Biochemist: The target is a Streptomyces RelE/ParE family toxin from a type II toxin-antitoxin system: MSADWHWDYDPDHEHVAGGIPGHVVAEVERLASQLVDLARTGIDVSDFGNGPRPGGLRRMDAAGGWFYFLVAPRATLIIIVRIVPPFDAL

The starting binder is a nanobody: QVQLVESGGGLVQPGGSLRLSCAASGFTFDFILSNWVRQPPGKGLEWVSDITFRKDVKTYVDSVEGRFTIIRDNDKKMVYLQMTSLKTEDTAVYYCAKDGFDDDGTYYSHEGQGTQVTVSS

Computed backbone of the complex, before any changes:
Amino acid sequence: MSADWHWDYDPDHEHVAGGIPGHVVAEVERLASQLVDLARTGIDVSDFGNGPRPGGLRRMDAAGGWFYFLVAPRATLIIIVRIVPPFDAL
Amino acid sequence: QVQLVESGGGLVQPGGSLRLSCAASGFTFDFILSNWVRQPPGKGLEWVSDITFRKDVKTYVDSVEGRFTIIRDNDKKMVYLQMTSLKTEDTAVYYCAKDGFDDDGTYYSHEGQGTQVTVSS
């Protein structure tokens, strides 16, 4: 059952989201939750976002910046590894 | 400049085993994720496996689950793909790739030259 999907930060919230403006983090977490919700319905989210090859880090626009994530289907996990805020949000 | 060099490919019979290695050389950056992709004869790239460097999250394509293991050695900046129970459909050029961010926070992605794995009777 796909209900086990969740998202998390790698290594943790402090390392990835620390120092990022709150509204940017909120949008990234909303998008990650949307990806999780889609995955829970059985949609294959592994190819969502952009990247130079199948698998690996994917990129998605958020709040005028973007973030990088990995989809780990066997772990039912989406991992956020970097948030890049827009220059004007600093 | 970072260079990735794969090794360990070769010709094996079905049911055999191989261990692929991926070595990084040159100016070092912190890699966040390593993965293996493969290109079977006459086909495009297929994802095989990922590993993150911090949380040690490992993922595999369904067709290799239980047969392949991705292994990292952060101190030596090495990543391996241990392959067992090899099948003819595993025949491909295997590429190591690494994604990360430099000191300025700029995203980079590198792929090696590939190593041939041929599984044939």
């Amino acid at each position: 059952m796909s209900a086990d999907w969740h998202w998390d930060y790698d290594p943790d919230h402090e390392h990835v989201a620390g120092g990022i403006p709150g509204h940017v983090v909120a949008e990234v977490e909303r998008l990650a939750s949307q990806l999780v919700d889609l995955a829970r319905t059985g949609i294959d989210v592994s190819d969502f976002g952009n990247g130079p090859r199948p698998g690996g880090l994917r990129r998605m626009d958020a709040a005028g910046g973007w973030f990088y994530f990995l989809v780990a289907p066997r772990a039912t996990l989406i991992i956020i590894v970097r948030i890049v805020p827009p220059f004007d949000a600093l | 400049q970072v260079q990735l060099v794969e090794s360990g490919g070769g010709l094996v019979q079905p049911g055999g085993s191989l261990r692929l290695s991926c070595a990084a050389s040159g100016f070092t950056f912190d890699f966040i994720l390593s993965n293996w992709v493969r290109q079977p004869p006459g086909k495009g790239l297929e994802w095989v496996s990922d590993i993150t460097f911090r949380k040690d999250v490992k993922t595999y394509v369904d067709s290799v689950e239980g047969r392949f293991t991705i292994i990292r050695d952060n101190d030596k900046k090495m990543v391996y793909l241990q392959m067992t129970s090899l099948k003819t459909e595993d025949t491909a050029v295997y590429y190591c790739a690494k994604d990360g961010f430099d000191d300025d926070g700029t995203y980079y992605s590198h792929e090696g030259q590939g190593t041939q794995v041929t599984v044939s009777s």

How does it sit?

Structural biologist: Structures and binding outcomes here are all computed, not measured. Numbering is sequential along each chain, and residues are the binder's unless I say target. I32, L33 and V57 cover a hydrophobic patch including target L57, L70, I79 and V81. K55 pairs with target D8, D99 and E111 with target R53, and F101 and Y107 rest against target Y68. Each step starts from the best design so far, the template.

Biochemist: I32 touches target V81, and L33 target G56, L57 and L70. Does I32R/L33D improve recognition?

Structural biologist: No, predicted recognition is about the same, so the template stays. In a different pose, R32 forms a salt bridge with target D10, and D33 hydrogen-bonds to the target L57 backbone. These polar gains may offset lost hydrophobic contact.

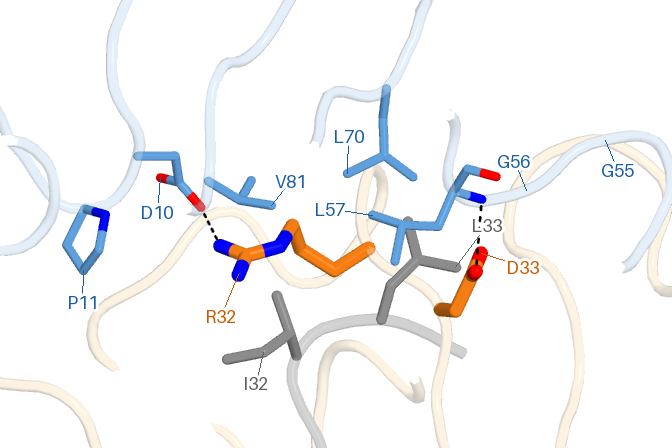
I32R/L33D near target D10, L57 and V81, with old side chains gray, new ones orange and target residues blue. The close-ups each come from a single predicted structure, whose polar contacts are dashed; only those that persist from model to model count as bonds in the text.

Biochemist: F53 has no steady partner, and S109 hydrogen-bonds to target R53. Does F53K/S109R favour binding or disfavour it?

Structural biologist: Neither, in the prediction. R109 bonds to the target P54 backbone but brings positive charge near target R53, which loses its salt bridge with D99. The effects may cancel.

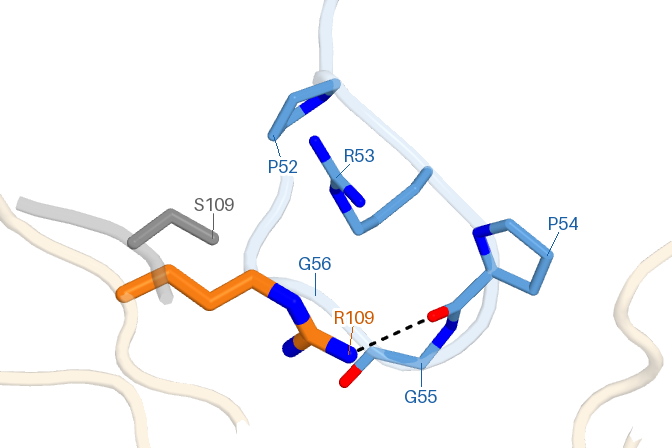
S109R beside target R53 and P54.

Biochemist: T52 grazes target D10, L70 and I79, while K55 engages target D8 through P11. True or false: T52F/K55W would cost some binding.

Structural biologist: False; predicted binding is retained, without gain. W55 keeps only a contact with target D10, but F52 lies against target L70, A72 and I79, and R54 pairs with target D10, perhaps compensating.

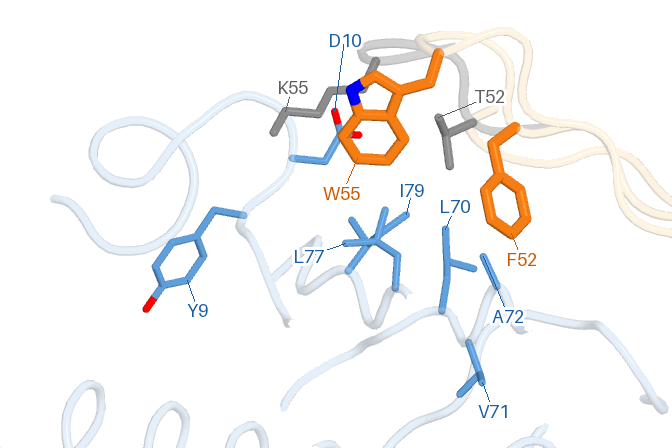
T52F/K55W with target D10, L70, A72 and I79.

Biochemist: V57 touches target I79, and Y107 target Y68. Does the nanobody bind better with V57I/Y107F?

Structural biologist: Yes, it is predicted to, and this becomes the template. Both contacts persist, and F107 also reaches target L57. Shedding the hydroxyl may suit that hydrophobic surface, though either change could be responsible.

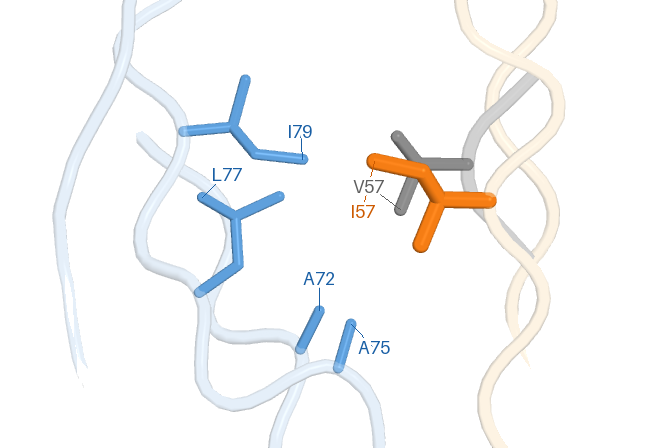
V57I near target L77 and I79.

Biochemist: L33 covers target G56, L57 and L70, and N35 skims target R53 through G56. Does L33H/N35S improve recognition?

Structural biologist: No, modelled recognition worsens. H33 keeps the same neighbours, S35 brushes only target R53, and D99 loses its bond to the target L57 backbone. Histidine may fit less well, or the shorter serine may leave a gap.

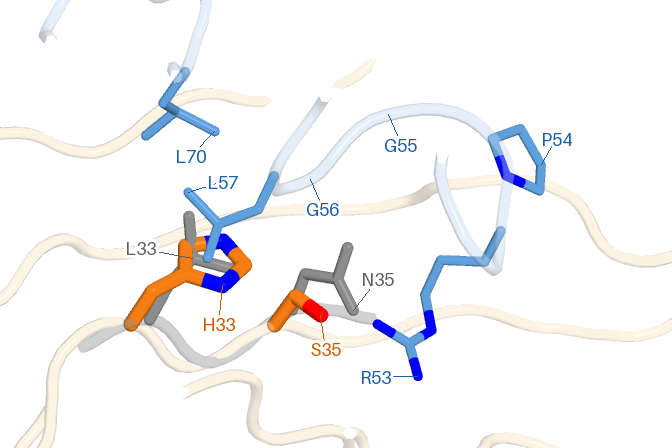
L33H/N35S beside target R53, G56, L57 and L70.

Biochemist: L33 sits as before, R54 touches target D10 and P11, and Y108 has no steady contact. Does L33V/R54H/Y108L favour binding or disfavour it?

Structural biologist: It favours predicted binding, and all three enter the template. V33 keeps target L57 and L70, H54 hydrogen-bonds to target D10, and D50 now meets target L70; L108 has no steady partner. A compact hydrophobic residue and the added bond may both help.

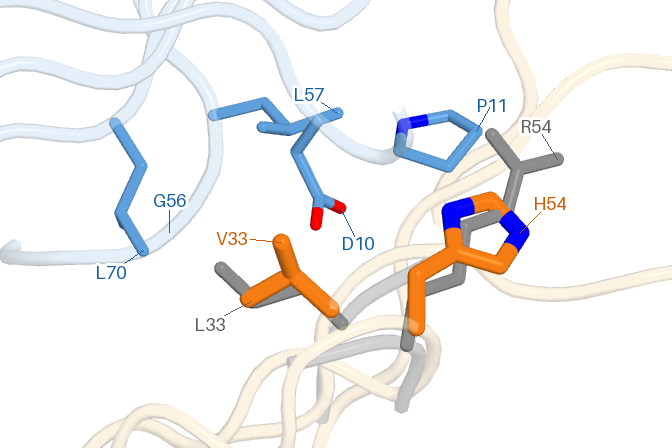
L33V/R54H with target D10, P11, L57 and L70.

Biochemist: T52 makes only glancing contacts, while F107 touches target P52, L57 and Y68. True or false: T52I/F107Y would cost some binding.

Structural biologist: True, a loss is predicted. I52 settles against target L70 and I79, but D50 and I57 lose those respective contacts, and Y107 loses target P52. The larger residue at 52 may displace its neighbours.

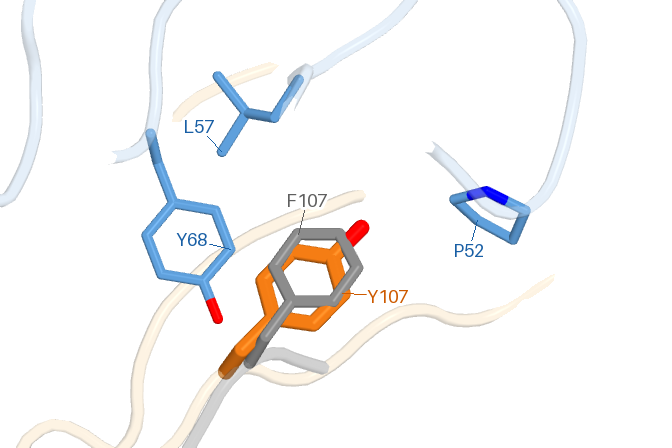
F107Y beside target P52, L57 and Y68.

Biochemist: V33 touches target L57 and L70, with T52 and F107 placed as before. Is binding better with V33I/T52E/F107L?

Structural biologist: No, it is computed to be worse. I33 adds target G56, but E52 puts negative charge near target D10, and L107 keeps only target Y68. Repulsion and the missing aromatic ring are both plausible causes.

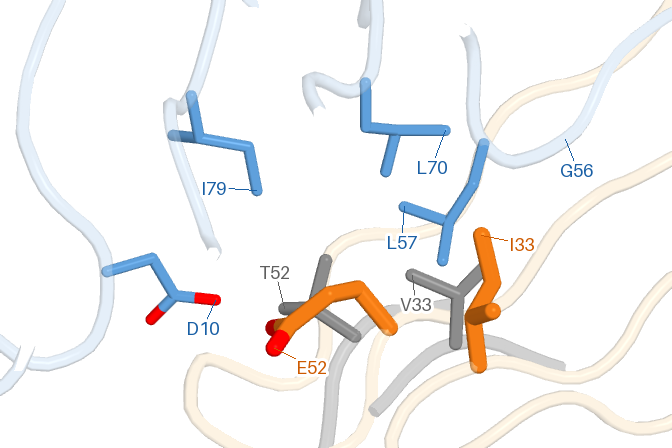
V33I/T52E near target D10, G56 and L70.

Biochemist: V33 has those same partners, I57 touches target I79, and S109 bonds to target R53. Does V33L/I57V/S109R improve recognition?

Structural biologist: No, predicted recognition declines. L33 adds target G56, V57 moves to target L77, and R109 merely brushes target P52. Target R53 loses its contacts with binder positions 97, 99 and 109, which may contribute.

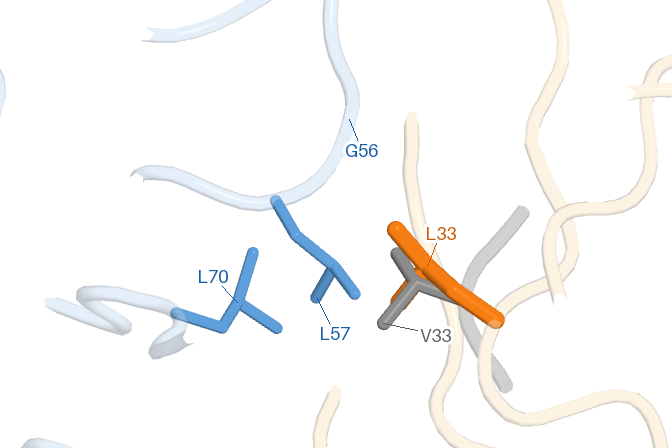
V33L against target G56, L57 and L70.

Biochemist: I32 rests on target V81, and D103 has no steady partner. Does I32P/D103S favour binding or disfavour it?

Structural biologist: It favours it in the model, making this the template. The pose shifts: P32 touches target V81 and R82, V33 trades target L57 for target V81, and T52 hydrogen-bonds to target D10. Proline may stiffen the loop usefully. S103 makes no steady contact, but removing a charge could matter too.

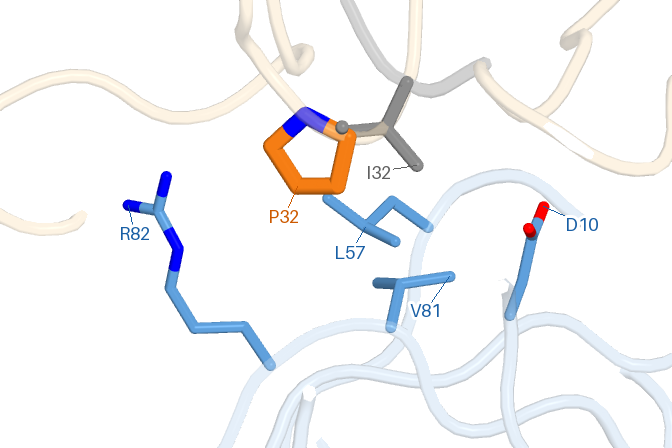
I32P beside target V81 and R82.

Biochemist: K55 pairs with target D8 and bonds to the backbone of target Y9 and P11; G100 and S109 lack steady contacts. True or false: K55R/G100N/S109Y would cost some binding.

Structural biologist: True, and the predicted loss is large. R55 keeps most of lysine's interactions, though not the bond to target P11, and Y109 grazes target R53. The contacts hardly explain so big a drop. N100 finds no partner, so perhaps the loop needs glycine's flexibility.

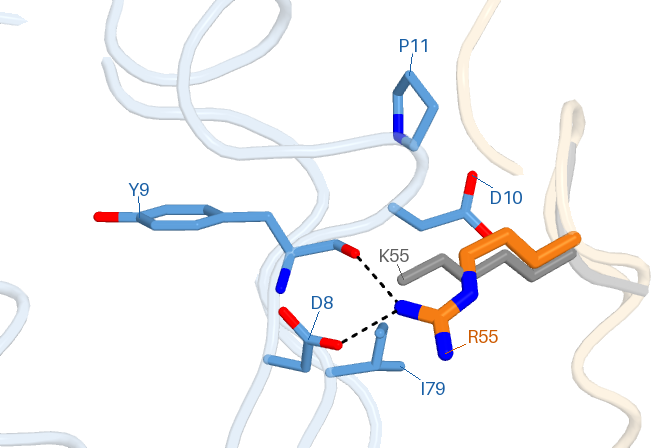
K55R with target D8, Y9, D10 and P11.

Biochemist: F53 only brushes target D10, and D104 has no steady contact. Does the nanobody bind better with F53P/D104S?

Structural biologist: No, far worse by prediction. P53 meets target D10 and S104 skims target W66, but in a shifted pose P32 loses target R82, V33 loses target V81, and T52 loses its bond to target D10. Proline may distort the backbone here.

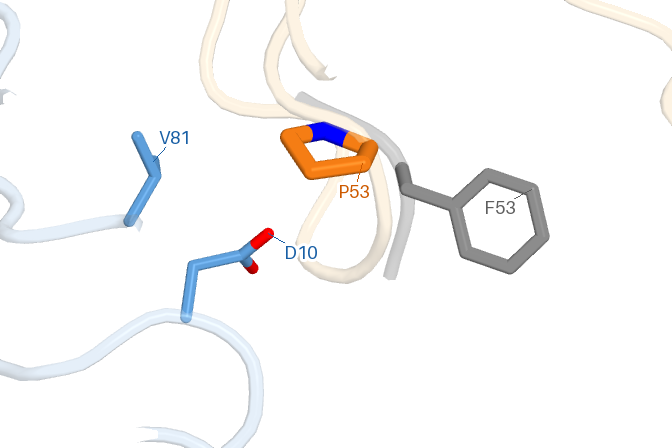
F53P near target D10 and V81.

Biochemist: F31 and G100 lack steady partners, and F53 again just grazes target D10. Does F31D/F53P/G100N improve recognition?

Structural biologist: No, computed recognition worsens sharply. The new residues make almost no contact, yet the pose shifts and V33 leaves target V81. I suspect altered loop shape from adding proline or removing glycine, though neither is isolated.

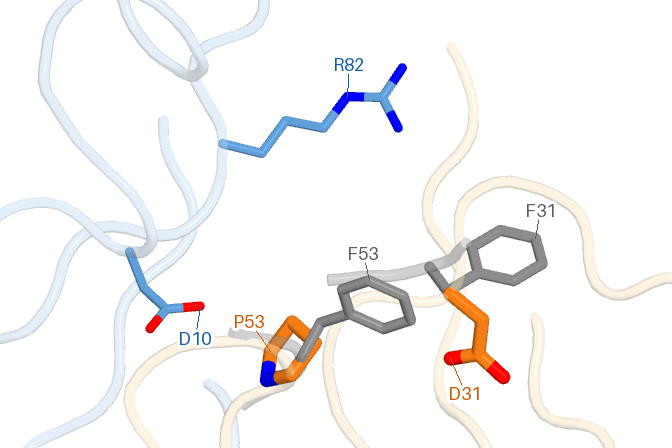
F31D/F53P with target D10 and R82.

Biochemist: T52 bonds to target D10, and F107 now lies on target N50, G51 and P52. Does T52M/F107Y favour binding or disfavour it?

Structural biologist: It disfavours predicted binding. The pose shifts, M52 touches target D10, L70 and I79 without the hydrogen bond, and Y107 sits against target P52, L57 and Y68. Extra hydrophobic contact apparently fails to repay what is lost.

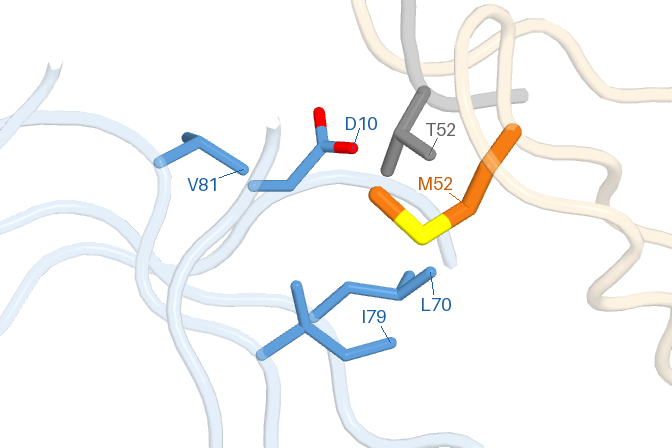
T52M beside target D10, L70 and I79.

Biochemist: V33 touches target L70 and V81, D99 skims target L57, and F101 contacts target G51, L57, R59 and Y68. True or false: V33S/D99S/F101L would cost some binding.

Structural biologist: True, a large loss is expected. The placement is too uncertain to describe new contacts. Weakening two hydrophobic anchors together is a plausible cause.

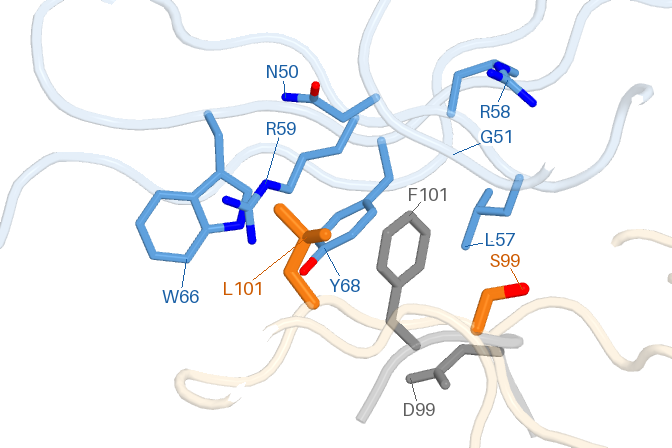
D99S/F101L laid onto the template's pose, near target G51, L57, R59 and Y68.

Biochemist: K55 holds target D8 through P11, D99 grazes target L57, and F107 covers target N50 through P52. Is binding better with K55R/D99N/F107Y?

Structural biologist: No, the model has it worse. N99 rests on target L57, R55 lacks the bond to target P11, and Y107 moves to target L57 and Y68. Every return to tyrosine accompanies a decline, suggesting its hydroxyl is unwelcome, though it never changes alone.

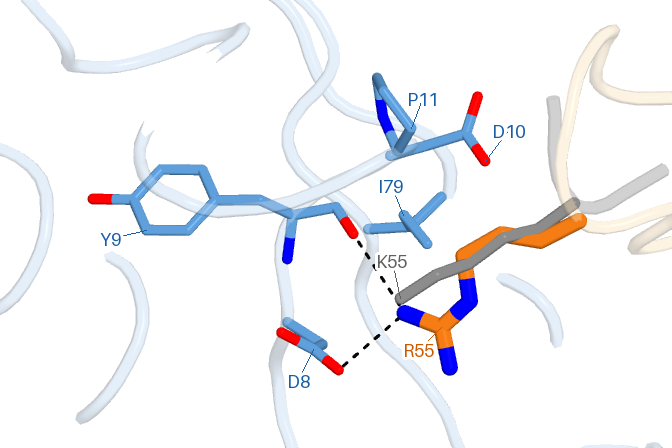
K55R near target D8, D10 and P11.

Biochemist: P32 touches target V81 and R82, and V33 target L70 and V81. Does P32A/V33L improve recognition?

Structural biologist: No, predicted recognition is far worse. The pose shifts, A32 scarcely reaches target V81, and L33 sits on target L57 and L70. Proline and valine probably fit around target V81 better as a pair.

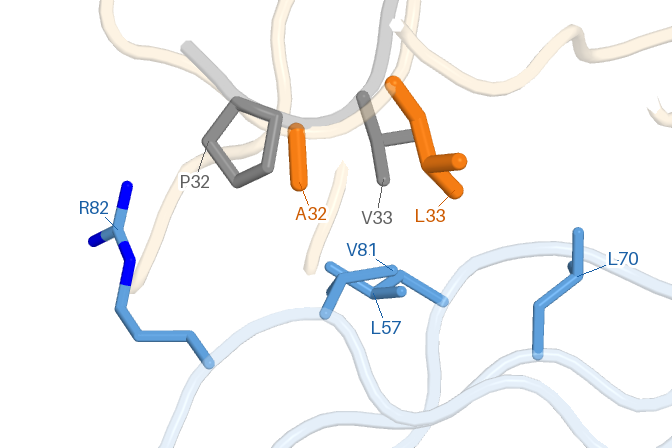
P32A/V33L with target L57, L70, V81 and R82.

Biochemist: Which design comes out best?

Structural biologist: The one carrying I32P/L33V/R54H/V57I/D103S/Y107F/Y108L: QVQLVESGGGLVQPGGSLRLSCAASGFTFDFPVSNWVRQPPGKGLEWVSDITFHKDIKTYVDSVEGRFTIIRDNDKKMVYLQMTSLKTEDTAVYYCAKDGFDSDGTFLSHEGQGTQVTVSS

It is predicted to bind far better than the start, with moderate confidence in its interface.

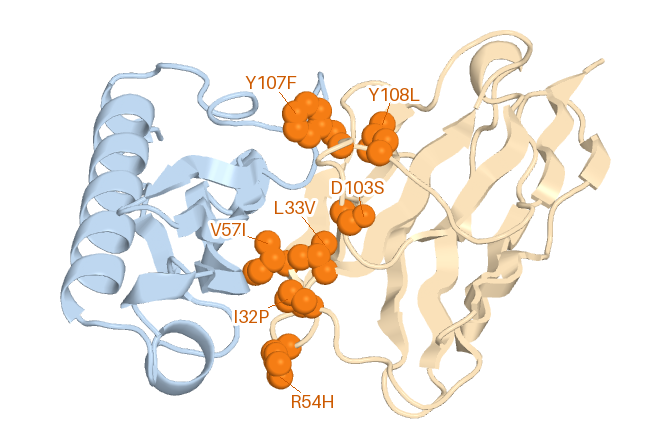
The final complex, with the target pale blue, the binder pale orange and changed side chains as orange spheres.

Biochemist: So what does this target want from a binder?

Structural biologist: The predictions favour compact nonpolar residues, P32 and V33, over target L70, V81 and R82. Along target D8 through P11 they favour hydrogen-bonding partners, T52, H54 and K55, with lysine also supplying a salt bridge. Aromatic rings suit the remaining surface: F101 against target L57, R59 and Y68, and F107 on target N50 through P52. W47 on target P54 through G56, I57 on target L77 and E65 paired with target R74 add support.

Because the changes come in groups, individual blame is uncertain. Still, the predictions argue against proline at 53, asparagine at 100, arginine at 55, tyrosine at 107, and enlarging V33 or making it polar. Bigger residues at 52 or 109 never accompany a gain, and both can bring like charges together: an acid at 52 near target D10, or a base at 109 near target R53.